Fitting a nanobody to a phage gp6-like connector protein

An aspartate stands among the mostly nonpolar side chains of a helix in the target, a phage gp6-like head-tail connector protein from Alphaproteobacteria. This helix and a nearby loop formed the site for a nanobody. All structures here were predicted, and every verdict on binding was computed from them, not measured.

Target: MPLVSLETLKFRGKIDYTEAQLAVLLADAEAIVIDYLKRPDHGWTESTVPGEVRAAIVRVAVLMLDQTTSDKPVQFLDEGVVALLERHRDPALR

Starting nanobody: QVQLQESGGGLVQAGGSLRLSCAASGSSSSFKRMGWYRQAPGKQREFVAISYDENLVYAGSVKGRFTISRDNAKNTVYLQMNSLEPEDTAVYYCNVRSNAMYYWGQGTQVTVSA

In silico complex, binder last:
Amino acid sequence: MPLVSLETLKFRGKIDYTEAQLAVLLADAEAIVIDYLKRPDHGWTESTVPGEVRAAIVRVAVLMLDQTTSDKPVQFLDEGVVALLERHRDPALR
Amino acid sequence: QVQLQESGGGLVQAGGSLRLSCAASGSSSSFKRMGWYRQAPGKQREFVAISYDENLVYAGSVKGRFTISRDNAKNTVYLQMNSLEPEDTAVYYCNVRSNAMYYWGQGTQVTVSA
Repeated sequence: MPLVSLETLKFRGKIDYTEAQLAVLLADAEAIVIDYLKRPDHGWTESTVPGEVRAAIVRVAVLMLDQTTSDKPVQFLDEGVVALLERHRDPALR
Repeated sequence: QVQLQESGGGLVQAGGSLRLSCAASGSSSSFKRMGWYRQAPGKQREFVAISYDENLVYAGSVKGRFTISRDNAKNTVYLQMNSLEPEDTAVYYCNVRSNAMYYWGQGTQVTVSA
């Protein structure tokens, strides 16, 4: 189950995207954040995910929505995303 | 560090077919997400198709005519384009994600004449 609903992204994102496109963006954004945290077995749901983790997923997804005009590599784990995630990263990997 | 090599573009008459290829190389990452976008002159770059793990997603304008596929052993994504129309004329760009980075190819020109 996704940690962030499509409705969250539709409200903040471009309305021209289909639900299928938004679902792929959200899955990709979630994968980036969870991989960074090193928490593949987090056990979270949409209702239990920490607010900072949810905010980071949304921020990455929004950055992805804007990438259609860029020819350069785009880094999604920017300083703001990393700051949101600092205390949720697996301590064994610090 | 990821390099993308696109090929397969060209000139084709309406109703024809082309197959695009994009080979990804670089450090050592496998690529979970590989896809295609296109940009016609004077327009914004638009989504065409994405392969994300086992999921395939298409733009409505190409669904039923285009098929994305991939060969994970070669880190290569393909776009089979059938029933081409002049409106499909564009530069087609390969796009991949490696870690937290998106990478773009140089683009390959597809021209569909009436």

Residues are numbered sequentially along each chain, not by an antibody scheme. Each trial made replacements in the nanobody and was compared with the reference, the best design up to that point.

Trial 1 made M101V in CDR3, where the methionine lay against P73, V74 and Q75 of the target loop. Predicted binding was unchanged. Valine reached the same residues, which suggested that a long side chain was unnecessary here. The starting design remained the reference.

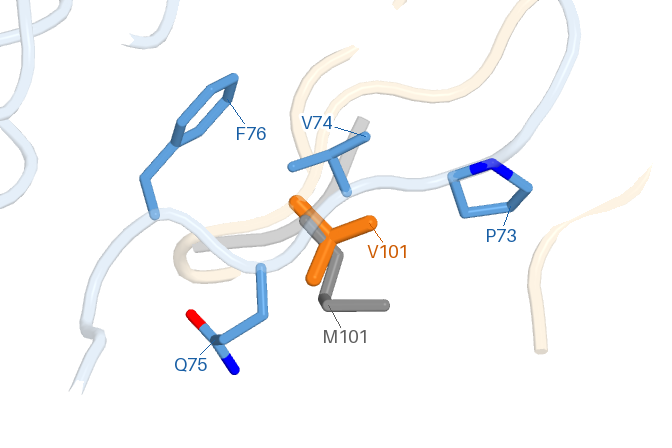
M101V beside target P73 to F76, with the old side chain gray, the new one orange and target residues blue. In every panel, a dashed line is a polar contact in that particular model; a bond that most other predictions lack is treated as absent in the text.

Trial 2 made Y52Q+Y102E. In CDR2, Y52 rested on target V24, A27 and D28 and hydrogen-bonded to the A27 backbone. In CDR3, Y102 touched target M64 and F76, hydrogen-bonded to D28 and paired its backbone with that of V74. Predicted affinity was lower, and the complex could not be modelled reliably. Losing both rings, or bringing a negative charge near D28, may have been responsible.

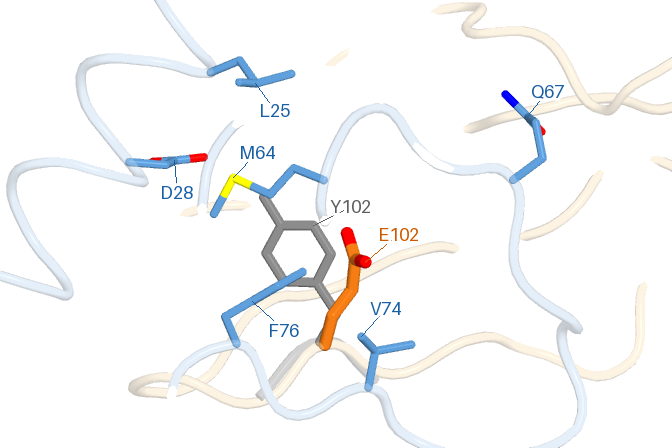
Y102E with target L25, D28, M64, Q67, V74 and F76.

Trial 3 tested N95Q, at the base of CDR3, where the asparagine made no consistent contact with the target. The replacement was predicted to be harmless. Glutamine also failed to engage the target, and it was not kept.

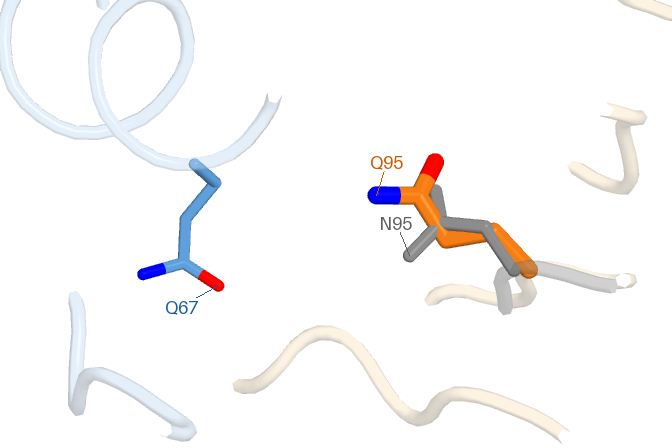
N95Q with target Q67.

Trial 4 combined R33A+Y102H, replacing the CDR1 arginine that formed a salt bridge with target D28 and the tyrosine that hydrogen-bonded to it. Predicted binding was greatly reduced. No dependable arrangement emerged, perhaps because two smaller side chains left the surface around D28 poorly covered.

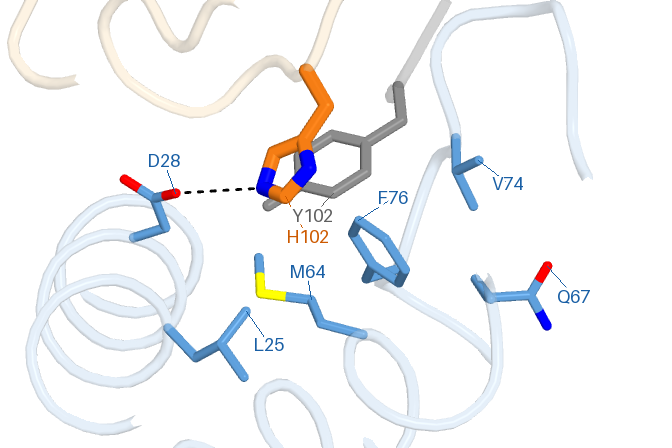
Y102H with target D28, M64, F76 and their neighbors.

Trial 5 made Y52T+N95E, exchanging the ring on the target helix and the noncontacting asparagine. This variant was a poorer predicted binder, and its placement was uncertain. Threonine probably covered less of the helix, although the added charge could also have mattered.

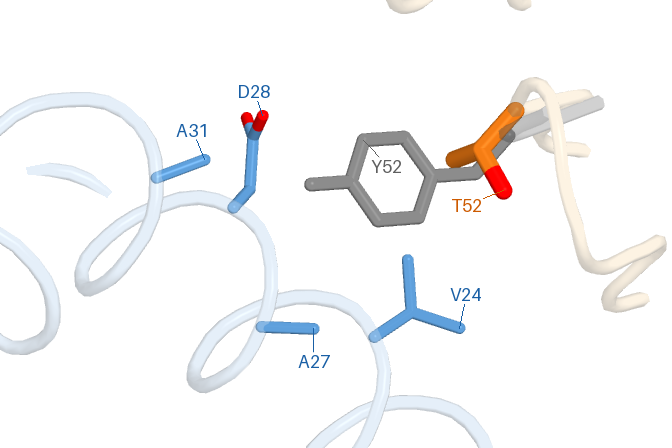
Y52T with target V24, A27, D28 and A31.

Trial 6, Y102F, removed only the hydroxyl of the tyrosine that hydrogen-bonded to target D28. Predicted affinity stayed about the same. Phenylalanine kept the contacts with target M64, V74 and F76 and added Q67, so the hydrogen bond appeared dispensable. The reference still stood.

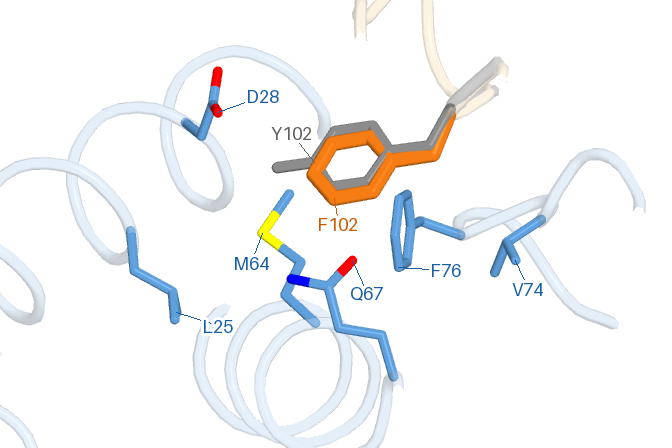
Y102F with target D28, M64, Q67, F76 and their neighbors.

Trial 7 made M101V+Y102W, at the residues lying along the target loop and against target M64 and F76. Predicted binding improved, and this became the reference. V101 touched target P73 and Q75, while W102 met M64, Q67 and F76 and preserved the backbone bond to V74. Since M101V alone had been neutral, the larger ring probably helped, either by itself or together with valine.

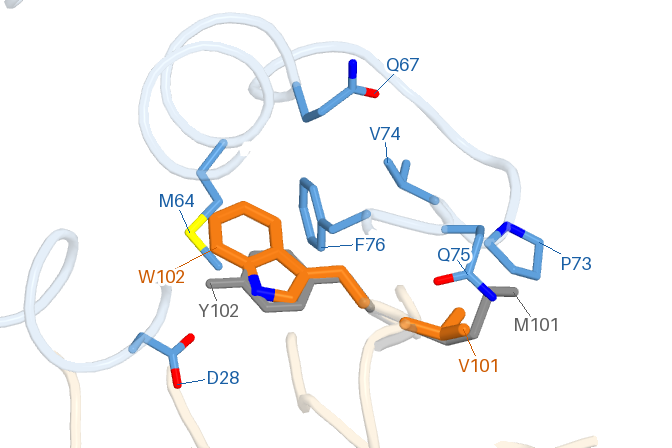
M101V+Y102W with target D28, M64, Q67 and P73 to F76.

Trial 8 made A100S+W102M. The alanine touched target L77 and shared a backbone hydrogen bond with F76, while the tryptophan lay against M64, Q67 and F76. The variant was predicted to bind more tightly and took over as the reference. S100 added a hydrogen bond to target Q75. M102 gave up M64 and Q67 but retained V74 and F76, and the nanobody's R97 now also reached F76. The new bond or a better fit around F76 could explain the gain.

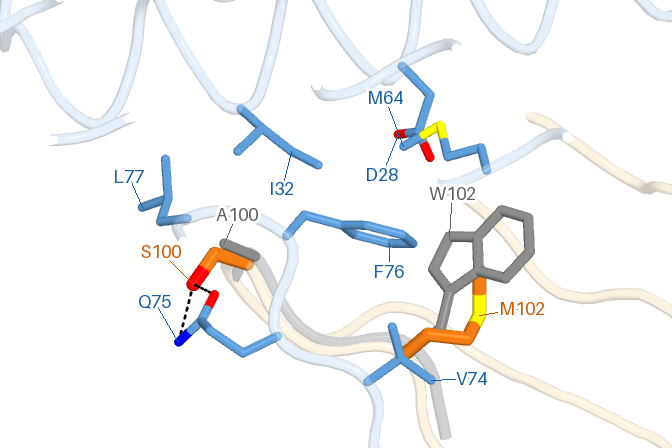
A100S+W102M with target D28, I32, M64 and V74 to L77.

Trial 9, R33N+R97L, replaced both arginines that formed salt bridges with target D28. R97, in CDR3, also lay against target I32 and F76. Predicted affinity was much lower, with no credible model of the complex. Leaving the aspartate without either positive partner was a likely cause.

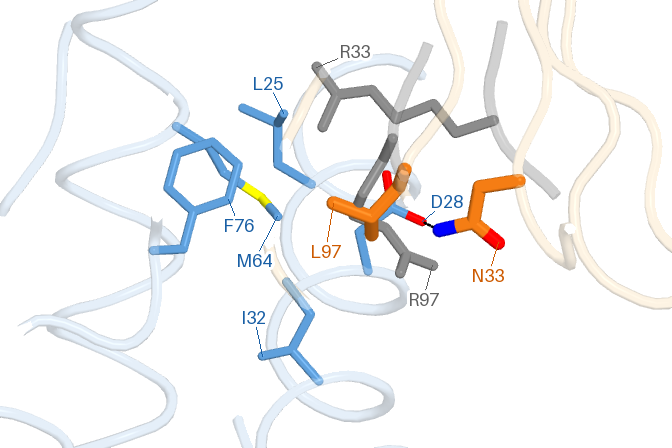
R33N+R97L with target L25, D28, I32, M64 and F76.

Trial 10 exchanged the same partners of target D28 for lysines, R33K+R97K. The nanobody was predicted to bind far more weakly. It sat differently on the target, with K33 still bridging to D28 but K97 making no lasting contact. Charge alone was apparently insufficient, as lysine lacks the flat, multiply hydrogen-bonding tip of arginine.

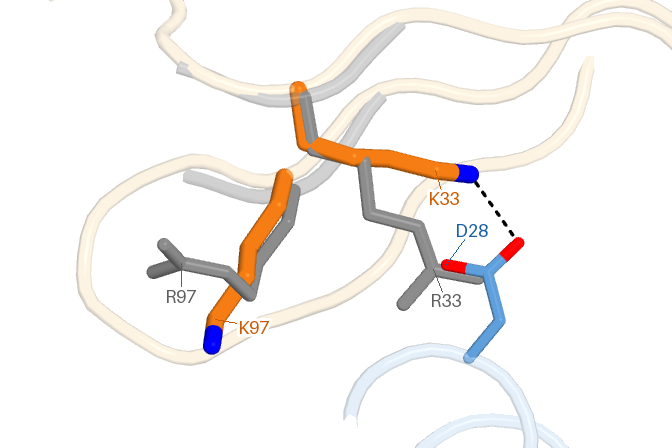
R33K+R97K with target D28, in superimposed models.

Trial 11 made R97K+S100T, altering the arginine on target D28, I32 and F76 and the serine bonded to Q75 and F76. Predicted binding fell sharply. The nanobody again shifted, leaving K97 against target A27 and T100 just grazing M1. Lysine had now failed to hold D28 from this position twice, though threonine's extra methyl group may have contributed.

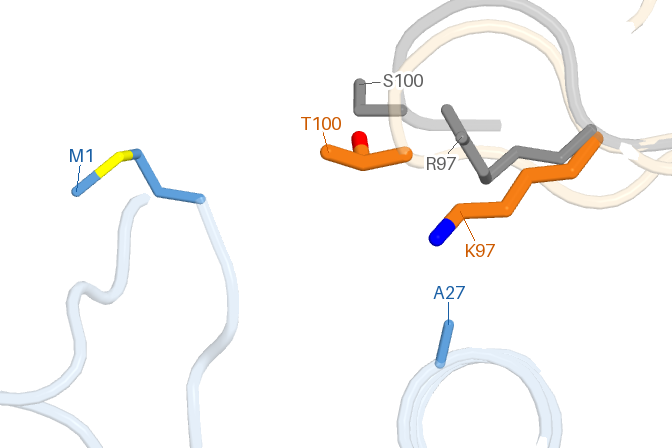
R97K+S100T with target M1 and A27, in superimposed models.

Trial 12 made M102T+Y103V in CDR3, where the methionine engaged target V74 and F76 and the tyrosine lay on P73. The pair was predicted to be very harmful, and no trustworthy structure resulted. These short, branched side chains may have lacked the reach to cover the loop.

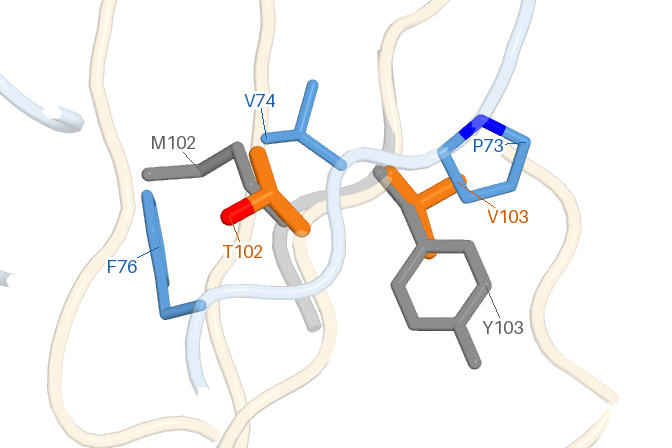
M102T+Y103V overlaid on the reference complex, with target P73, V74 and F76.

Trial 13 tested R33F alone, replacing a salt bridge to target D28 with an uncharged ring. The result was a better predicted binder, which became the reference. F33 spread over target V24, L25 and D28, and the nanobody's Y52 gained a hydrogen bond to D28. With R97 still supplying a positive charge, position 33 seemed better used to cover the nonpolar part of the helix.

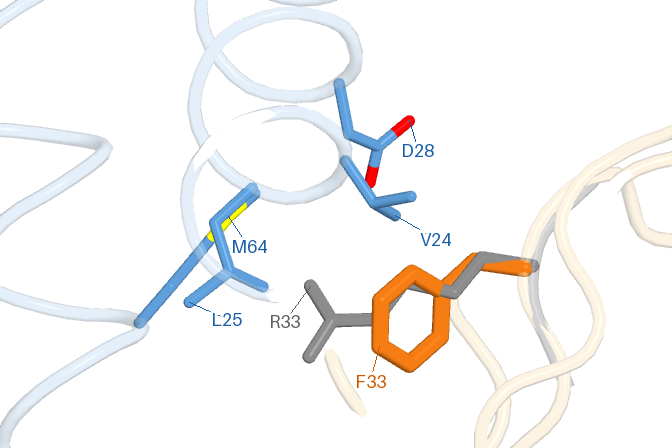
R33F with target V24, L25, D28 and M64.

Trial 14 made R97H+S100T, replacing the remaining salt bridge to target D28 and the serine bonded to Q75. Predicted affinity dropped steeply, and the model gave no reliable placement. Histidine is shorter than arginine and mostly neutral, so it probably served D28 poorly, but the effect of threonine was again not separated.

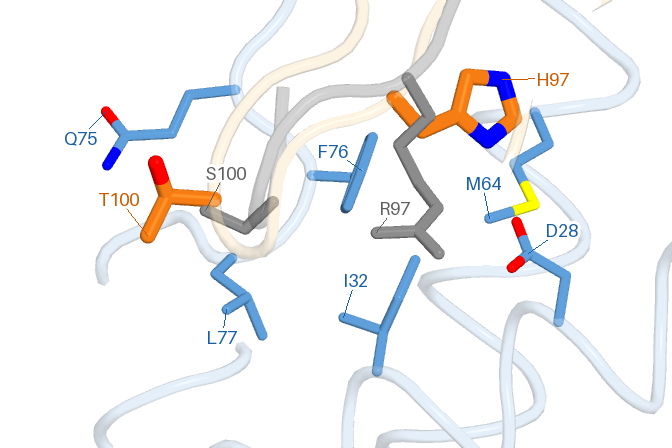
R97H+S100T with target D28, I32, M64 and Q75 to L77.

Trial 15 introduced V101D where valine touched target P73 and Q75. This replacement was predicted to be very harmful. No convincing complex formed, plausibly because a carboxylate is costly to bury against an uncharged stretch of loop that had accepted methionine and valine.

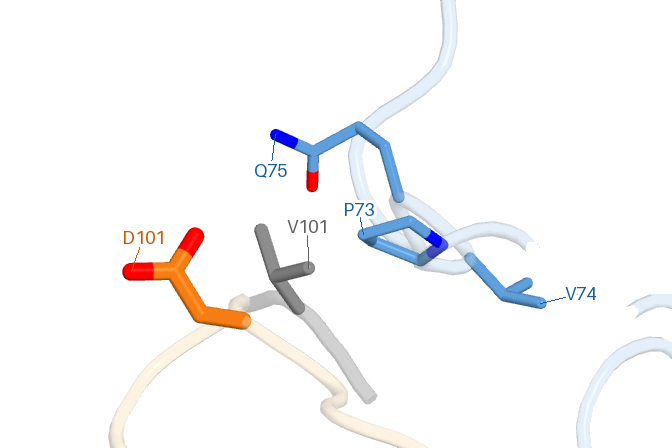
V101D overlaid on the reference complex, with target P73, V74 and Q75.

Trial 16 made F33L+S100A, exchanging the ring on target V24, L25 and D28 and the hydroxyl bonded to Q75. Predicted binding was essentially unchanged, and the reference was retained. Leucine touched only D28, while alanine kept the F76 backbone bond and the L77 contact. Neither the ring nor the hydroxyl appeared essential, and the contacts did not explain why their loss cost so little.

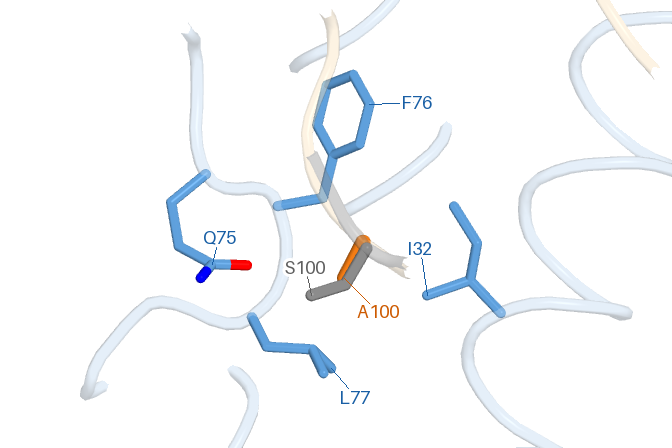
S100A with target I32, Q75, F76 and L77.

Trial 17 made Y52N+Y103F. Y52 covered target V24, A27 and D28 and hydrogen-bonded to D28, while Y103 rested on P73. The variant was a much poorer predicted binder. F103 still met P73, but N52 only brushed V24, which the nanobody's N55 now also touched. The lost coverage of the helix was the likelier cause.

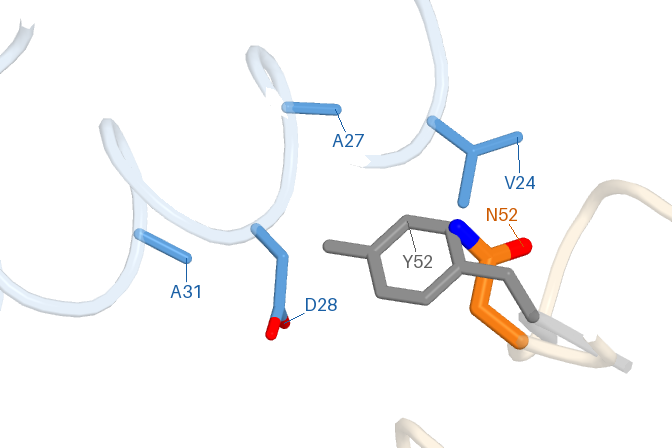
Y52N with target V24, A27, D28 and A31.

Trial 18 combined Y52S+V101I, at the tyrosine on the target helix and the valine on target P73 and Q75. Predicted binding was reduced. Isoleucine preserved the loop contacts, whereas serine scarcely reached V24, again suggesting that position 52 needed a large side chain.

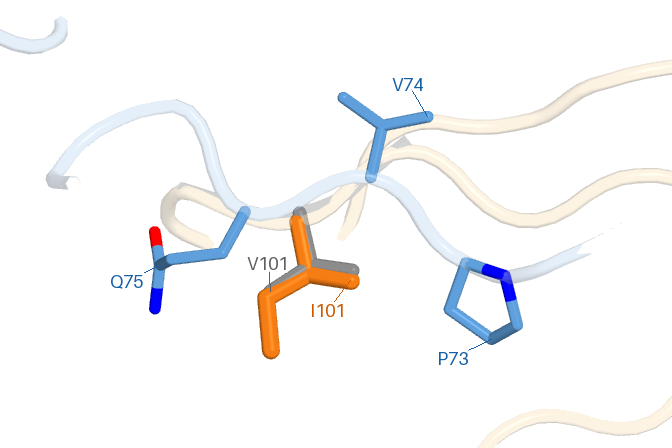
V101I with target P73, V74 and Q75.

Trial 19 made V57F+Y103L, replacing the CDR2 valine against target A20 and Q21 and the ring on P73. Predicted affinity was far lower, and the nanobody could not be placed with confidence. Crowding at the helix or poorer coverage of the proline could each have been responsible.

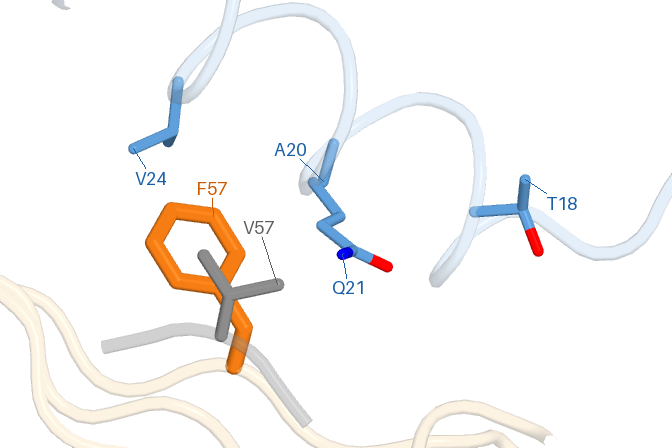
V57F with target T18, A20, Q21 and V24.

The best design was therefore that of trial 13, carrying R33F+A100S+M101V+Y102M relative to the start. It was a far better predicted binder than the starting nanobody, although its modelled interface was only moderately certain.

Final nanobody: QVQLQESGGGLVQAGGSLRLSCAASGSSSSFKFMGWYRQAPGKQREFVAISYDENLVYAGSVKGRFTISRDNAKNTVYLQMNSLEPEDTAVYYCNVRSNSVMYWGQGTQVTVSA

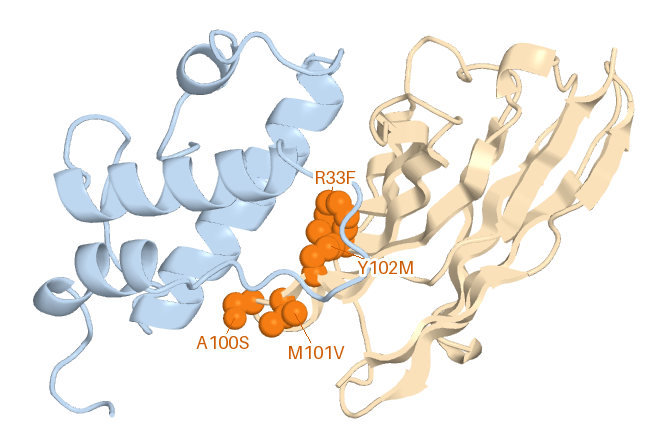
The final complex, with the target pale blue, the nanobody pale orange and the replaced side chains as orange spheres.

On the target helix, the predictions favored an arginine at nanobody position 97 to pair with D28 and reach I32 and F76. Beside it, they favored phenylalanine or leucine at 33 and tyrosine at 52, covering the surface from target V24 to D28. Every variant that replaced R97 or Y52 was a poorer predicted binder, although each also carried a second replacement.

Along the target loop, the predictions favored nanobody residues 100 and 102 pairing their backbones with target F76 and V74. The side chains that suited this stretch were serine or alanine at 100, a nonpolar residue such as valine at 101, methionine or a large ring at 102, and an aromatic ring at 103 against target P73. The clearest thing to avoid was a negative charge at 101. On the evidence of paired replacements, the predictions also disfavored short or strongly polar side chains at 52 and 102, and lysine as a substitute for R97.